# Substitutions in a minibinder against phage tail protein E

The target is phage tail protein E, or possibly one domain of it. Its binding site is largely helical, with hydrophobic side chains among charged and polar ones.

Target sequence: MSVNPAQQIKQDLGVQTIVTLKYPVRLATGETLQKVTVRRPKVGDLRAVMHIENEAEQGLMLVSRVTGLVPEDLDELDLKDLEALQATFRTEEEAV

Starting design, an 89-residue minibinder: SERELVELMREEGVDVEAILEQVEALKEEARRDPNNPQFYMDVIDRLAPYVSVYLLLQILQFLQRLRRDKGMSQEEALSVLEEVVREAQ

The two are predicted to dock like this:
Amino acid sequence: MSVNPAQQIKQDLGVQTIVTLKYPVRLATGETLQKVTVRRPKVGDLRAVMHIENEAEQGLMLVSRVTGLVPEDLDELDLKDLEALQATFRTEEEAV
Amino acid sequence: SERELVELMREEGVDVEAILEQVEALKEEARRDPNNPQFYMDVIDRLAPYVSVYLLLQILQFLQRLRRDKGMSQEEALSVLEEVVREAQ
């Protein structure tokens, strides 16, 4: 598979959750973000963030990895919407 | 919190004996190398077969809090985790 589209398709083969933001945000690109696709976190995502000692920053980086949103854009989210994104990790694990 | 972590372990029905063996091995490594820069990676590597990804995240954050907020060494934090795992039995 090609690096560009195949890698994105490969990363999206798992179960994905779409979160509709209650408070849409303007991205650094100028676009307005209303819905966020969240993939399931993997062990490799944990490995990538555990060098970060600040728990809040660690959680934001994990969300960044599973949503594809850069940290600057995540900083603009309403707290309730961030909580909704993080809750997708718990809901899917608890449902299993 | 310790109580929440115990409840998660019970709900998932984790293999307590297997986890205790891995935690003891981690403690021995922490005694030999108290400033192991791979500490959290070693925790991930040893525990990932026995717990869900969500529970593993909770364990990692629990250890980080003990070390950051209480100033515990790697071995001391693992000893607390060991107590939590035993209680989930």

The site includes target Leu46, Met50, Leu62 and Phe89, together with polar Gln58, acidic Glu55 and basic Arg47 and Arg90. The binder meets it with helices 3 and 4.

All structures and binding effects here are computed from a predicted interface, not measured. Each mutant is built on and compared with the template, the best design so far. Substitutions are always in the binder.

## Gln61→Arg

Binder Gln61, on helix 4, lies against target Glu55 and hydrogen-bonds to target Gln58. Computed against the starting design, arginine is strongly positive for binding, and this mutant becomes the template. Arg61 keeps both contacts and adds a salt bridge to target Glu55, so charge complementarity probably explains the gain.

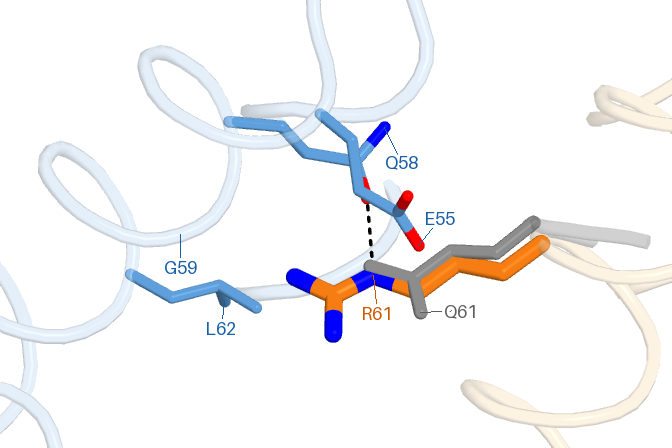
Gln61→Arg near target Glu55 and Gln58, with the old side chain gray, the new one orange and target residues blue. In every panel, a dashed line is a polar contact in that particular model; only those that persist from model to model count as bonds in the text.

## Tyr40→Val

Binder Tyr40, on helix 3, only grazes target Met50. Valine is predicted to leave binding about as it is, and the template stays. Val40 also grazes the methionine, suggesting that the ring contributes little. Several other contacts change, and even binder Arg61's salt bridge disappears without evident cost, a reason for caution about any single modelled contact.

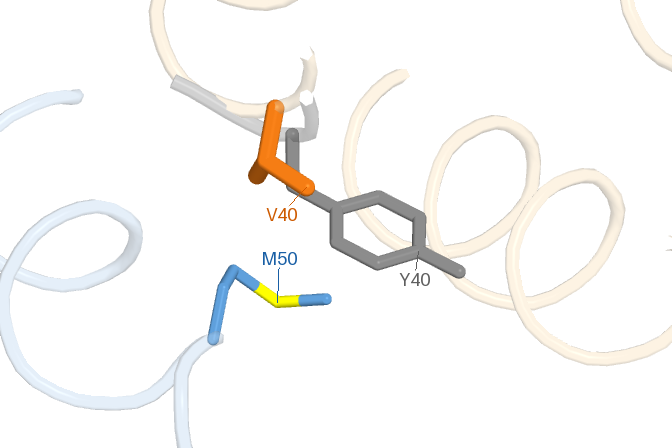
Tyr40→Val beside target Met50.

## Tyr54→Asp

Binder Tyr54, on helix 4, rests against target Phe89 and Arg90. With aspartate, the predicted binding outlook is strongly negative. Asp54 forms a salt bridge to target Arg40 but loses both packing contacts. The ion pair apparently cannot replace a broad aromatic surface.

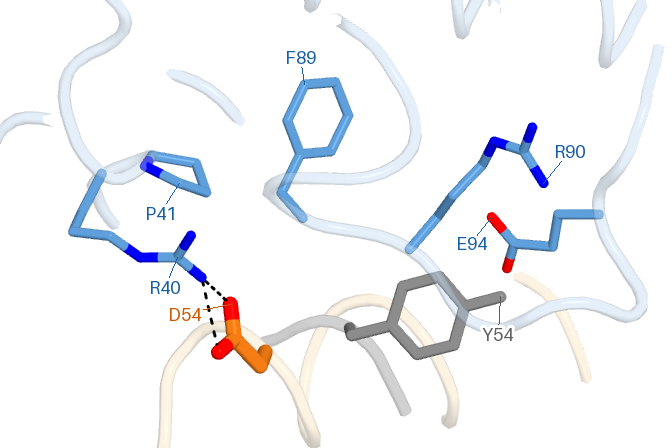
Tyr54→Asp near target Arg40, Phe89 and Arg90.

## Arg61→Leu

Binder Arg61 pairs with target Glu55 and hydrogen-bonds to target Gln58. The binder bearing leucine is predicted to underperform the template by far. The pose shifts, bringing new contacts with target Leu46 and Phe89, while Leu61 merely brushes target Gln58 and Arg90. A nonpolar side chain seems poorly matched to this polar spot.

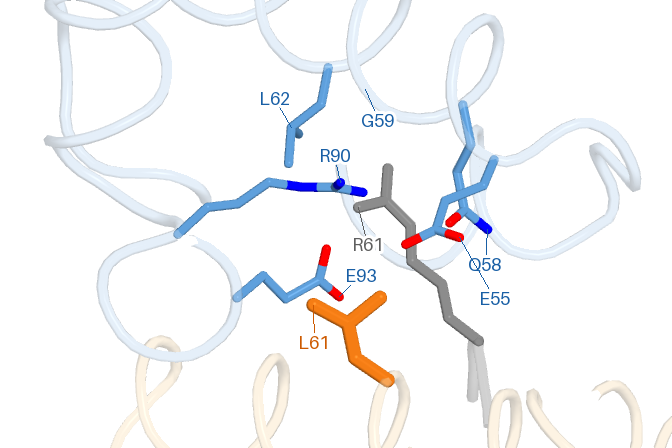
Arg61→Leu near target Glu55, Gln58 and Arg90.

## Tyr54→Glu

Glutamate replaces the binder ring that covers target Phe89 and Arg90. Predicted affinity declines steeply from the template. Glu54 forms a salt bridge to target Arg40 and still reaches Phe89, but no longer lies against Arg90. Though longer than aspartate, it probably remains a poor substitute for a flat ring.

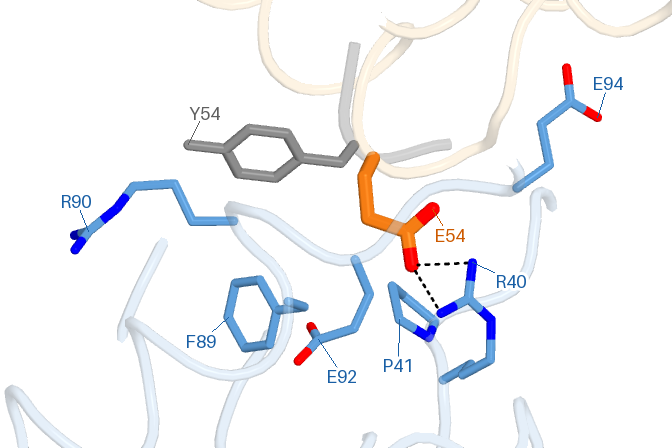
Tyr54→Glu near target Arg40, Phe89 and Arg90.

## Tyr54→Thr

Here binder Tyr54, the partner of target Phe89 and Arg90, becomes small and neutral. The modelled interaction suffers greatly. Thr54 hydrogen-bonds to the target's Phe89 backbone and Glu92, and touches its Arg90 and Glu92. Since threonine is uncharged, the likely cause common to these losses at position 54 is the missing aromatic packing.

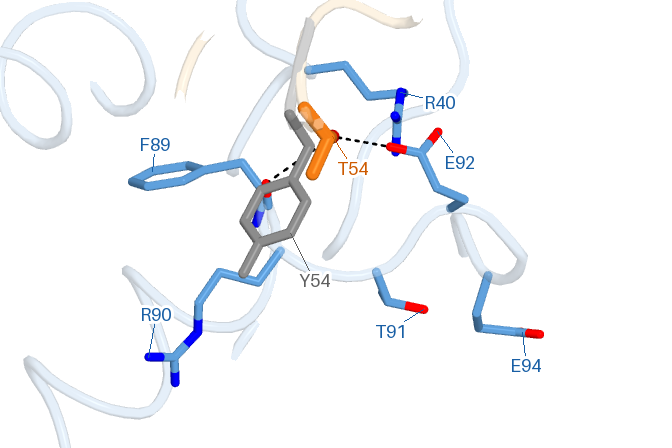
Tyr54→Thr near target Phe89, Arg90 and Glu92.

## Ile44→Arg

Binder Ile44, on helix 3, nestles against target Leu46 and Arg47. Against the template, arginine computes as strongly negative for binding. No reliable arrangement of the complex emerges, so its contacts are unknown. A long cation plausibly fits badly beside a leucine and another arginine.

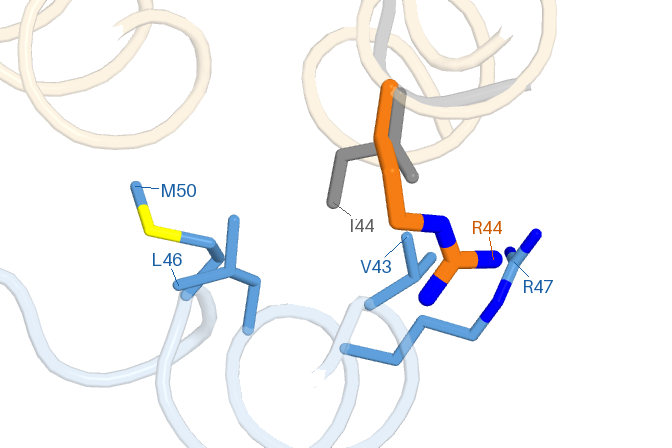
Ile44→Arg, laid onto the earlier design's pose, near target Leu46 and Arg47.

## Glu7→Arg/Arg61→Gln

Binder Glu7, on helix 1, has no consistent target partner, whereas Arg61 engages target Glu55 and Gln58. Together, the substitutions are expected to weaken binding greatly. Arg7 finds no partner either, and Gln61 only skims those two target residues. The earlier comparison of glutamine with arginine suggests that the reversion is costly, though Arg7 may contribute.

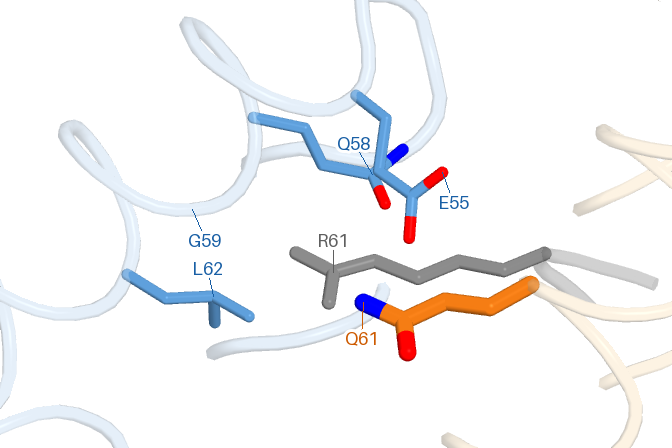
Arg61→Gln near target Glu55 and Gln58.

## Glu11→Arg

Binder Glu11, on helix 1, makes no lasting contact in this template. The computed outlook for reversing its charge is negative. Arg11 makes only glancing contact with target Glu93. The contacts do not explain the decline, although longer-range electrostatics might.

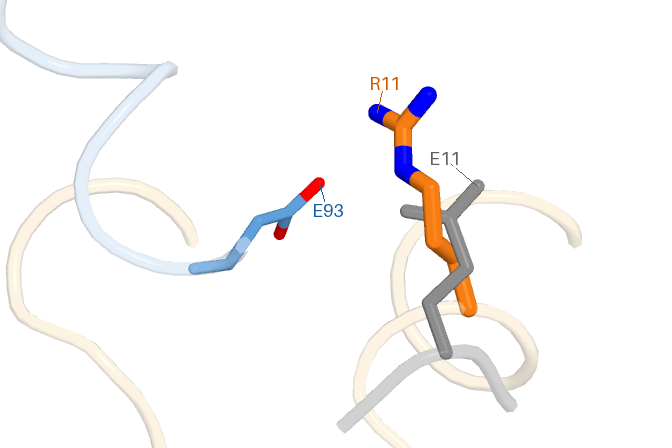
Glu11→Arg near target Glu93.

## Leu57→Trp

Binder Leu57, on helix 4, sits against target Leu46 and Leu62. The binder bearing tryptophan is predicted to outperform the template, and replaces it. Trp57 retains both contacts, extends to target Gly59 and Phe89, and hydrogen-bonds to target Gln58, which loses its bond to binder Arg61. The large indole probably fills this hydrophobic patch more completely.

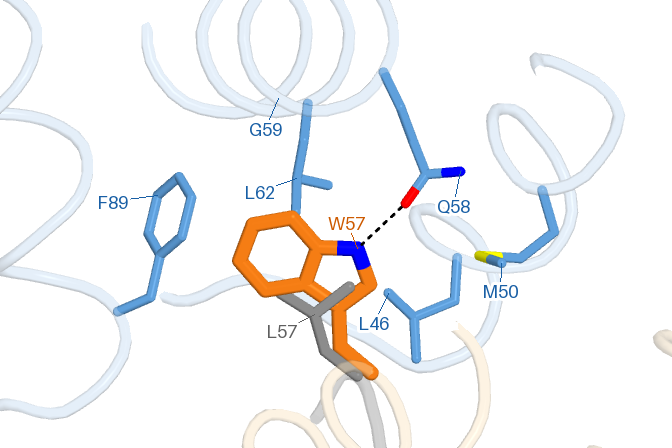
Leu57→Trp among target Leu46, Gln58, Gly59, Leu62 and Phe89.

## Ala48→Glu/Lys70→Glu

Binder Ala48, on helix 3, lightly touches target Val43, while binder Lys70, on helix 4, has no stable contact. Predicted affinity improves over the template, and both substitutions are carried forward. Neither glutamate gains a contact. A more negative binder may suit the site's basic residues, but neither substitution can be credited alone.

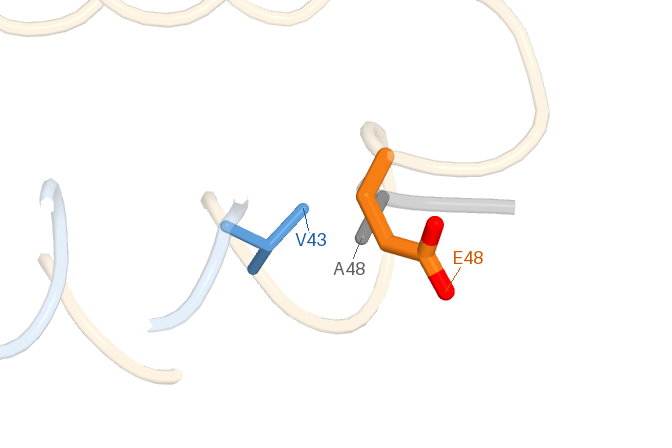
Ala48→Glu beside target Val43.

## Met41→Gln/Trp57→Leu

Binder Met41, on helix 3, leans on target Arg47, and binder Trp57 spans the hydrophobic patch. The modelled interaction with this double mutant suffers heavily. Gln41 keeps the packing and adds hydrogen bonds to target Arg47, including its backbone, but Leu57 reaches only target Leu46. Given tryptophan's earlier benefit, its removal is a likely cause, while glutamine's own effect is unclear.

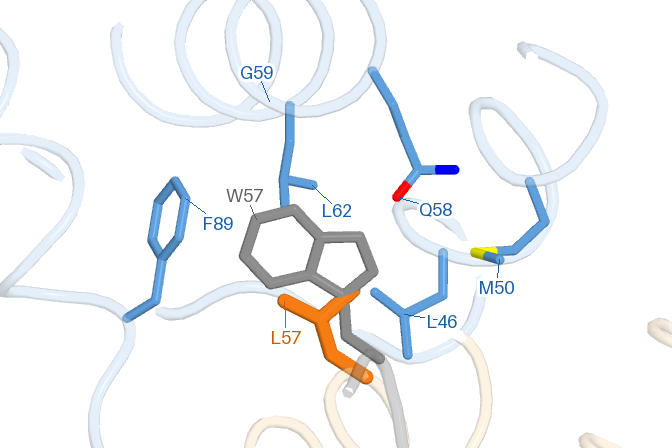
Trp57→Leu among target Leu46, Gln58, Leu62 and Phe89.

## Trp57→Tyr

Binder Trp57 contacts target Leu46, Gly59, Leu62 and Phe89 and hydrogen-bonds to target Gln58. Computed against the template, tyrosine is strongly negative for binding. Tyr57 preserves the hydrogen bond and both leucine contacts, and gains target Met50, but loses target Gly59 and Phe89. The size and shape of the indole therefore seem to matter beyond simple aromaticity.

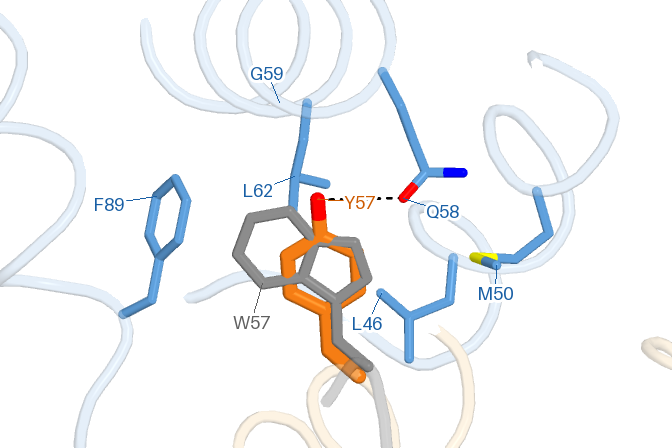
Trp57→Tyr among target Leu46, Met50, Gln58, Leu62 and Phe89.

## Tyr54→Phe/Gln64→Asp

Binder Tyr54 lies on target Phe89 and Arg90. Binder Gln64, on helix 4, touches target Met50 and hydrogen-bonds to its backbone and to target Gln58. Changing both is predicted to weaken binding sharply, and the binder cannot be placed reliably. Phenylalanine lacks the hydroxyl, while aspartate is shorter, charged and without glutamine's amide donor. Either change, or both, could be responsible.

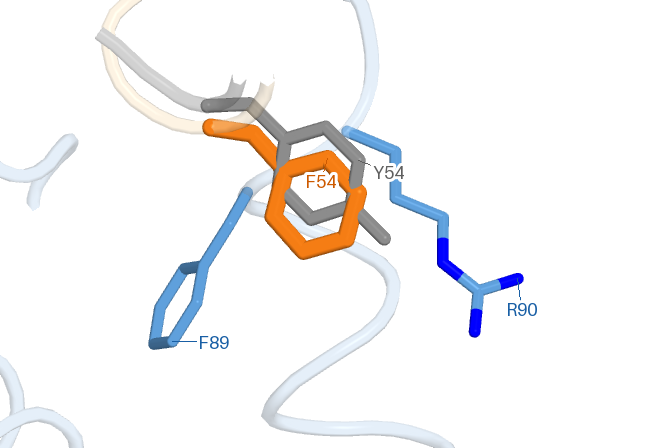
Tyr54→Phe beside target Phe89 and Arg90.

## Tyr40→Ile/Ser79→Asp

In this template, neither binder Tyr40 nor Ser79, on helix 5, holds a persistent target contact. The predicted binding outlook for the pair is neutral, so neither is kept. Ile40 settles against target Met50, and Asp79 remains without a partner. That methionine also gains packing from binder Trp57 and loses it from binder Gln64, changes that may roughly cancel.

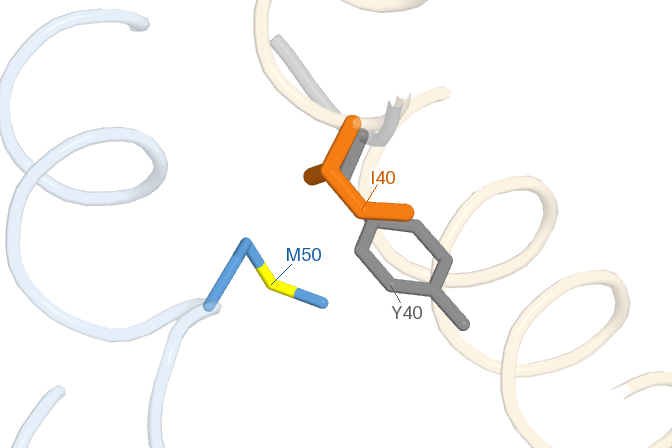
Tyr40→Ile beside target Met50.

## Leu60→Ala

Binder Leu60, on helix 4, presses against target Met50. The binder bearing alanine is expected to underperform the template. Ala60 still touches the methionine, but a methyl group presumably buries less of it. A contact can persist while contributing less.

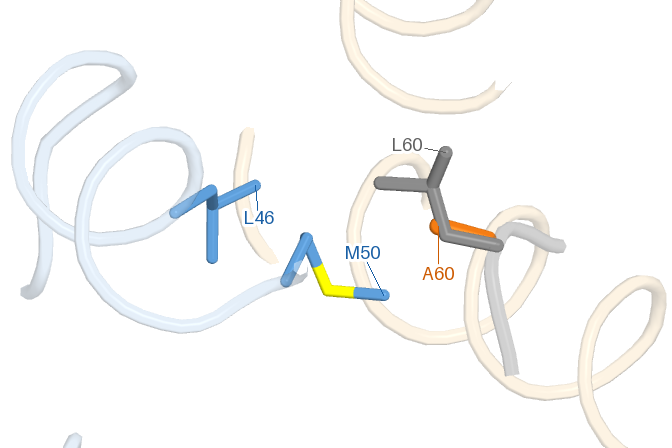
Leu60→Ala near target Leu46 and Met50.

## Glu11→Asp

In the current template, binder Glu11 forms a salt bridge with target Arg90. With aspartate, predicted affinity shows no real departure from the template, which is retained. Asp11 makes the same bridge, suggesting that charge matters more here than length.

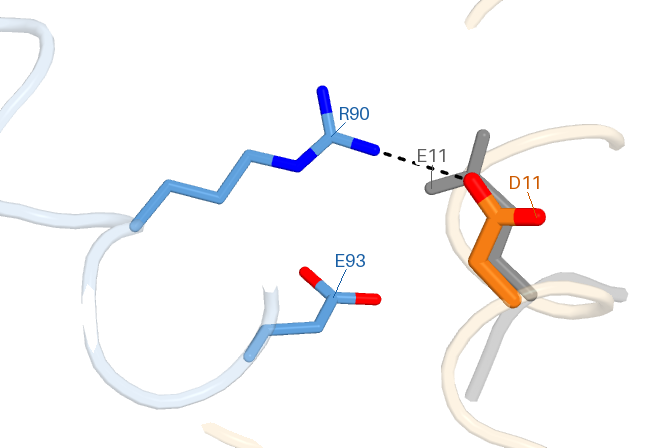
Glu11→Asp near target Arg90 and Glu93.

## Arg68→Tyr

Binder Arg68, on helix 4, hydrogen-bonds to the backbone of target Glu53 and pairs with target Glu55. With tyrosine, the computed interaction suffers severely. Tyr68 rests on target Glu53 but makes neither polar contact, and packing on target Glu55 passes from binder Arg65 to Arg61. This acidic edge probably needs arginine's charge and hydrogen-bond donors.

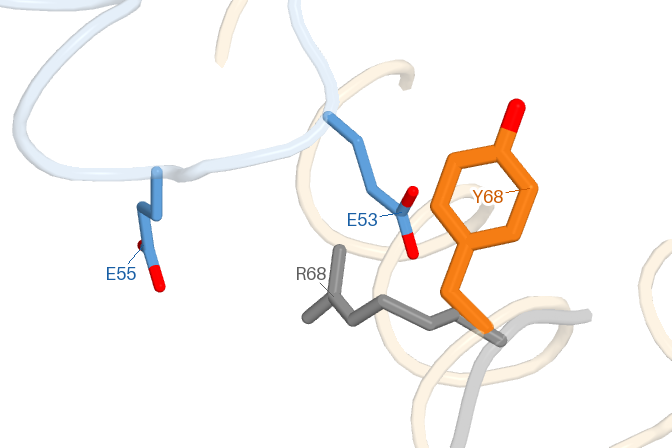
Arg68→Tyr beside target Glu53 and Glu55.

## Trp57→Leu

Binder Trp57, which covers target Leu46, Gly59, Leu62 and Phe89, now reverts to leucine on its own. Computed against the template, the outcome is strongly negative for binding. Leu57 lies only against target Gln58, and binder Arg61's recovered hydrogen bond to that residue does not compensate. Lost hydrophobic coverage is the likely reason, and could also suffice to explain Met41→Gln/Trp57→Leu.

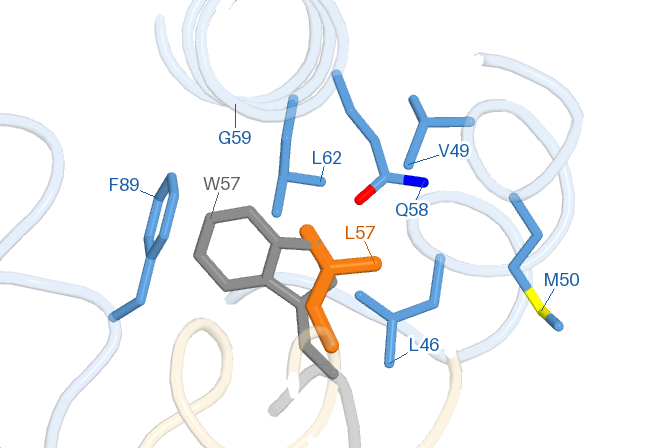
Trp57→Leu among target Leu46, Gln58, Gly59, Leu62 and Phe89.

## The final design: Ala48→Glu/Leu57→Trp/Gln61→Arg/Lys70→Glu

The best design is the template established by Ala48→Glu/Lys70→Glu. Its interface is modelled with confidence, and it is predicted to bind far better than the starting design.

Final sequence: SERELVELMREEGVDVEAILEQVEALKEEARRDPNNPQFYMDVIDRLEPYVSVYLLWQILRFLQRLRRDEGMSQEEALSVLEEVVREAQ

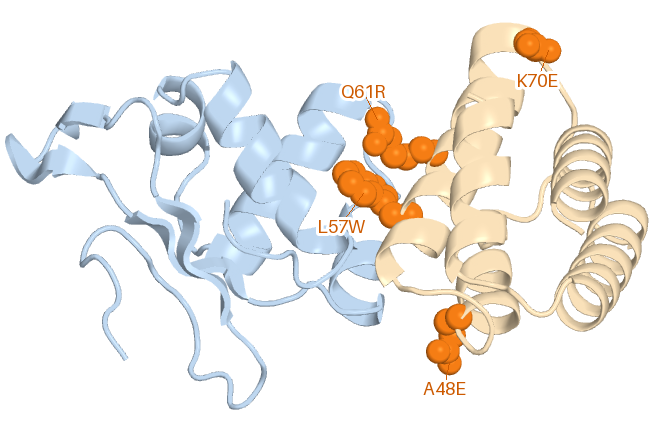
The final complex, with the target pale blue, the binder pale orange and side chains that differ from the start as orange spheres.

## What this target wants from a binder

The predictions favor broad packing over the target's hydrophobic residues. Binder Trp57 is preferred to leucine or tyrosine, probably because it stretches from target Leu46 to Phe89. Around it, the favored binder residues are aromatic Tyr54 against target Phe89 and Arg90, nonpolar Ile44 against target Leu46 and Arg47, and bulky Leu60 against target Met50.

They also favor complementary charges. Binder Arg61 and Arg68 both pair with target Glu55, and either acidic residue at binder position 11 suits target Arg90. Binder Asp45, Gln64 and Arg65 add polar contacts, though none is tested alone. Glutamates at binder positions 48 and 70 help as a pair for uncertain reasons, while position 40 tolerates the hydrophobic replacements tried.

The predictions disfavor arginine at binder positions 11 and 44, loss of positive charge at 61 or 68, and smaller side chains at 57 or 60. They also disfavor trading the ring at 54 for an acidic or small polar residue, even one that makes a new salt bridge or hydrogen bond.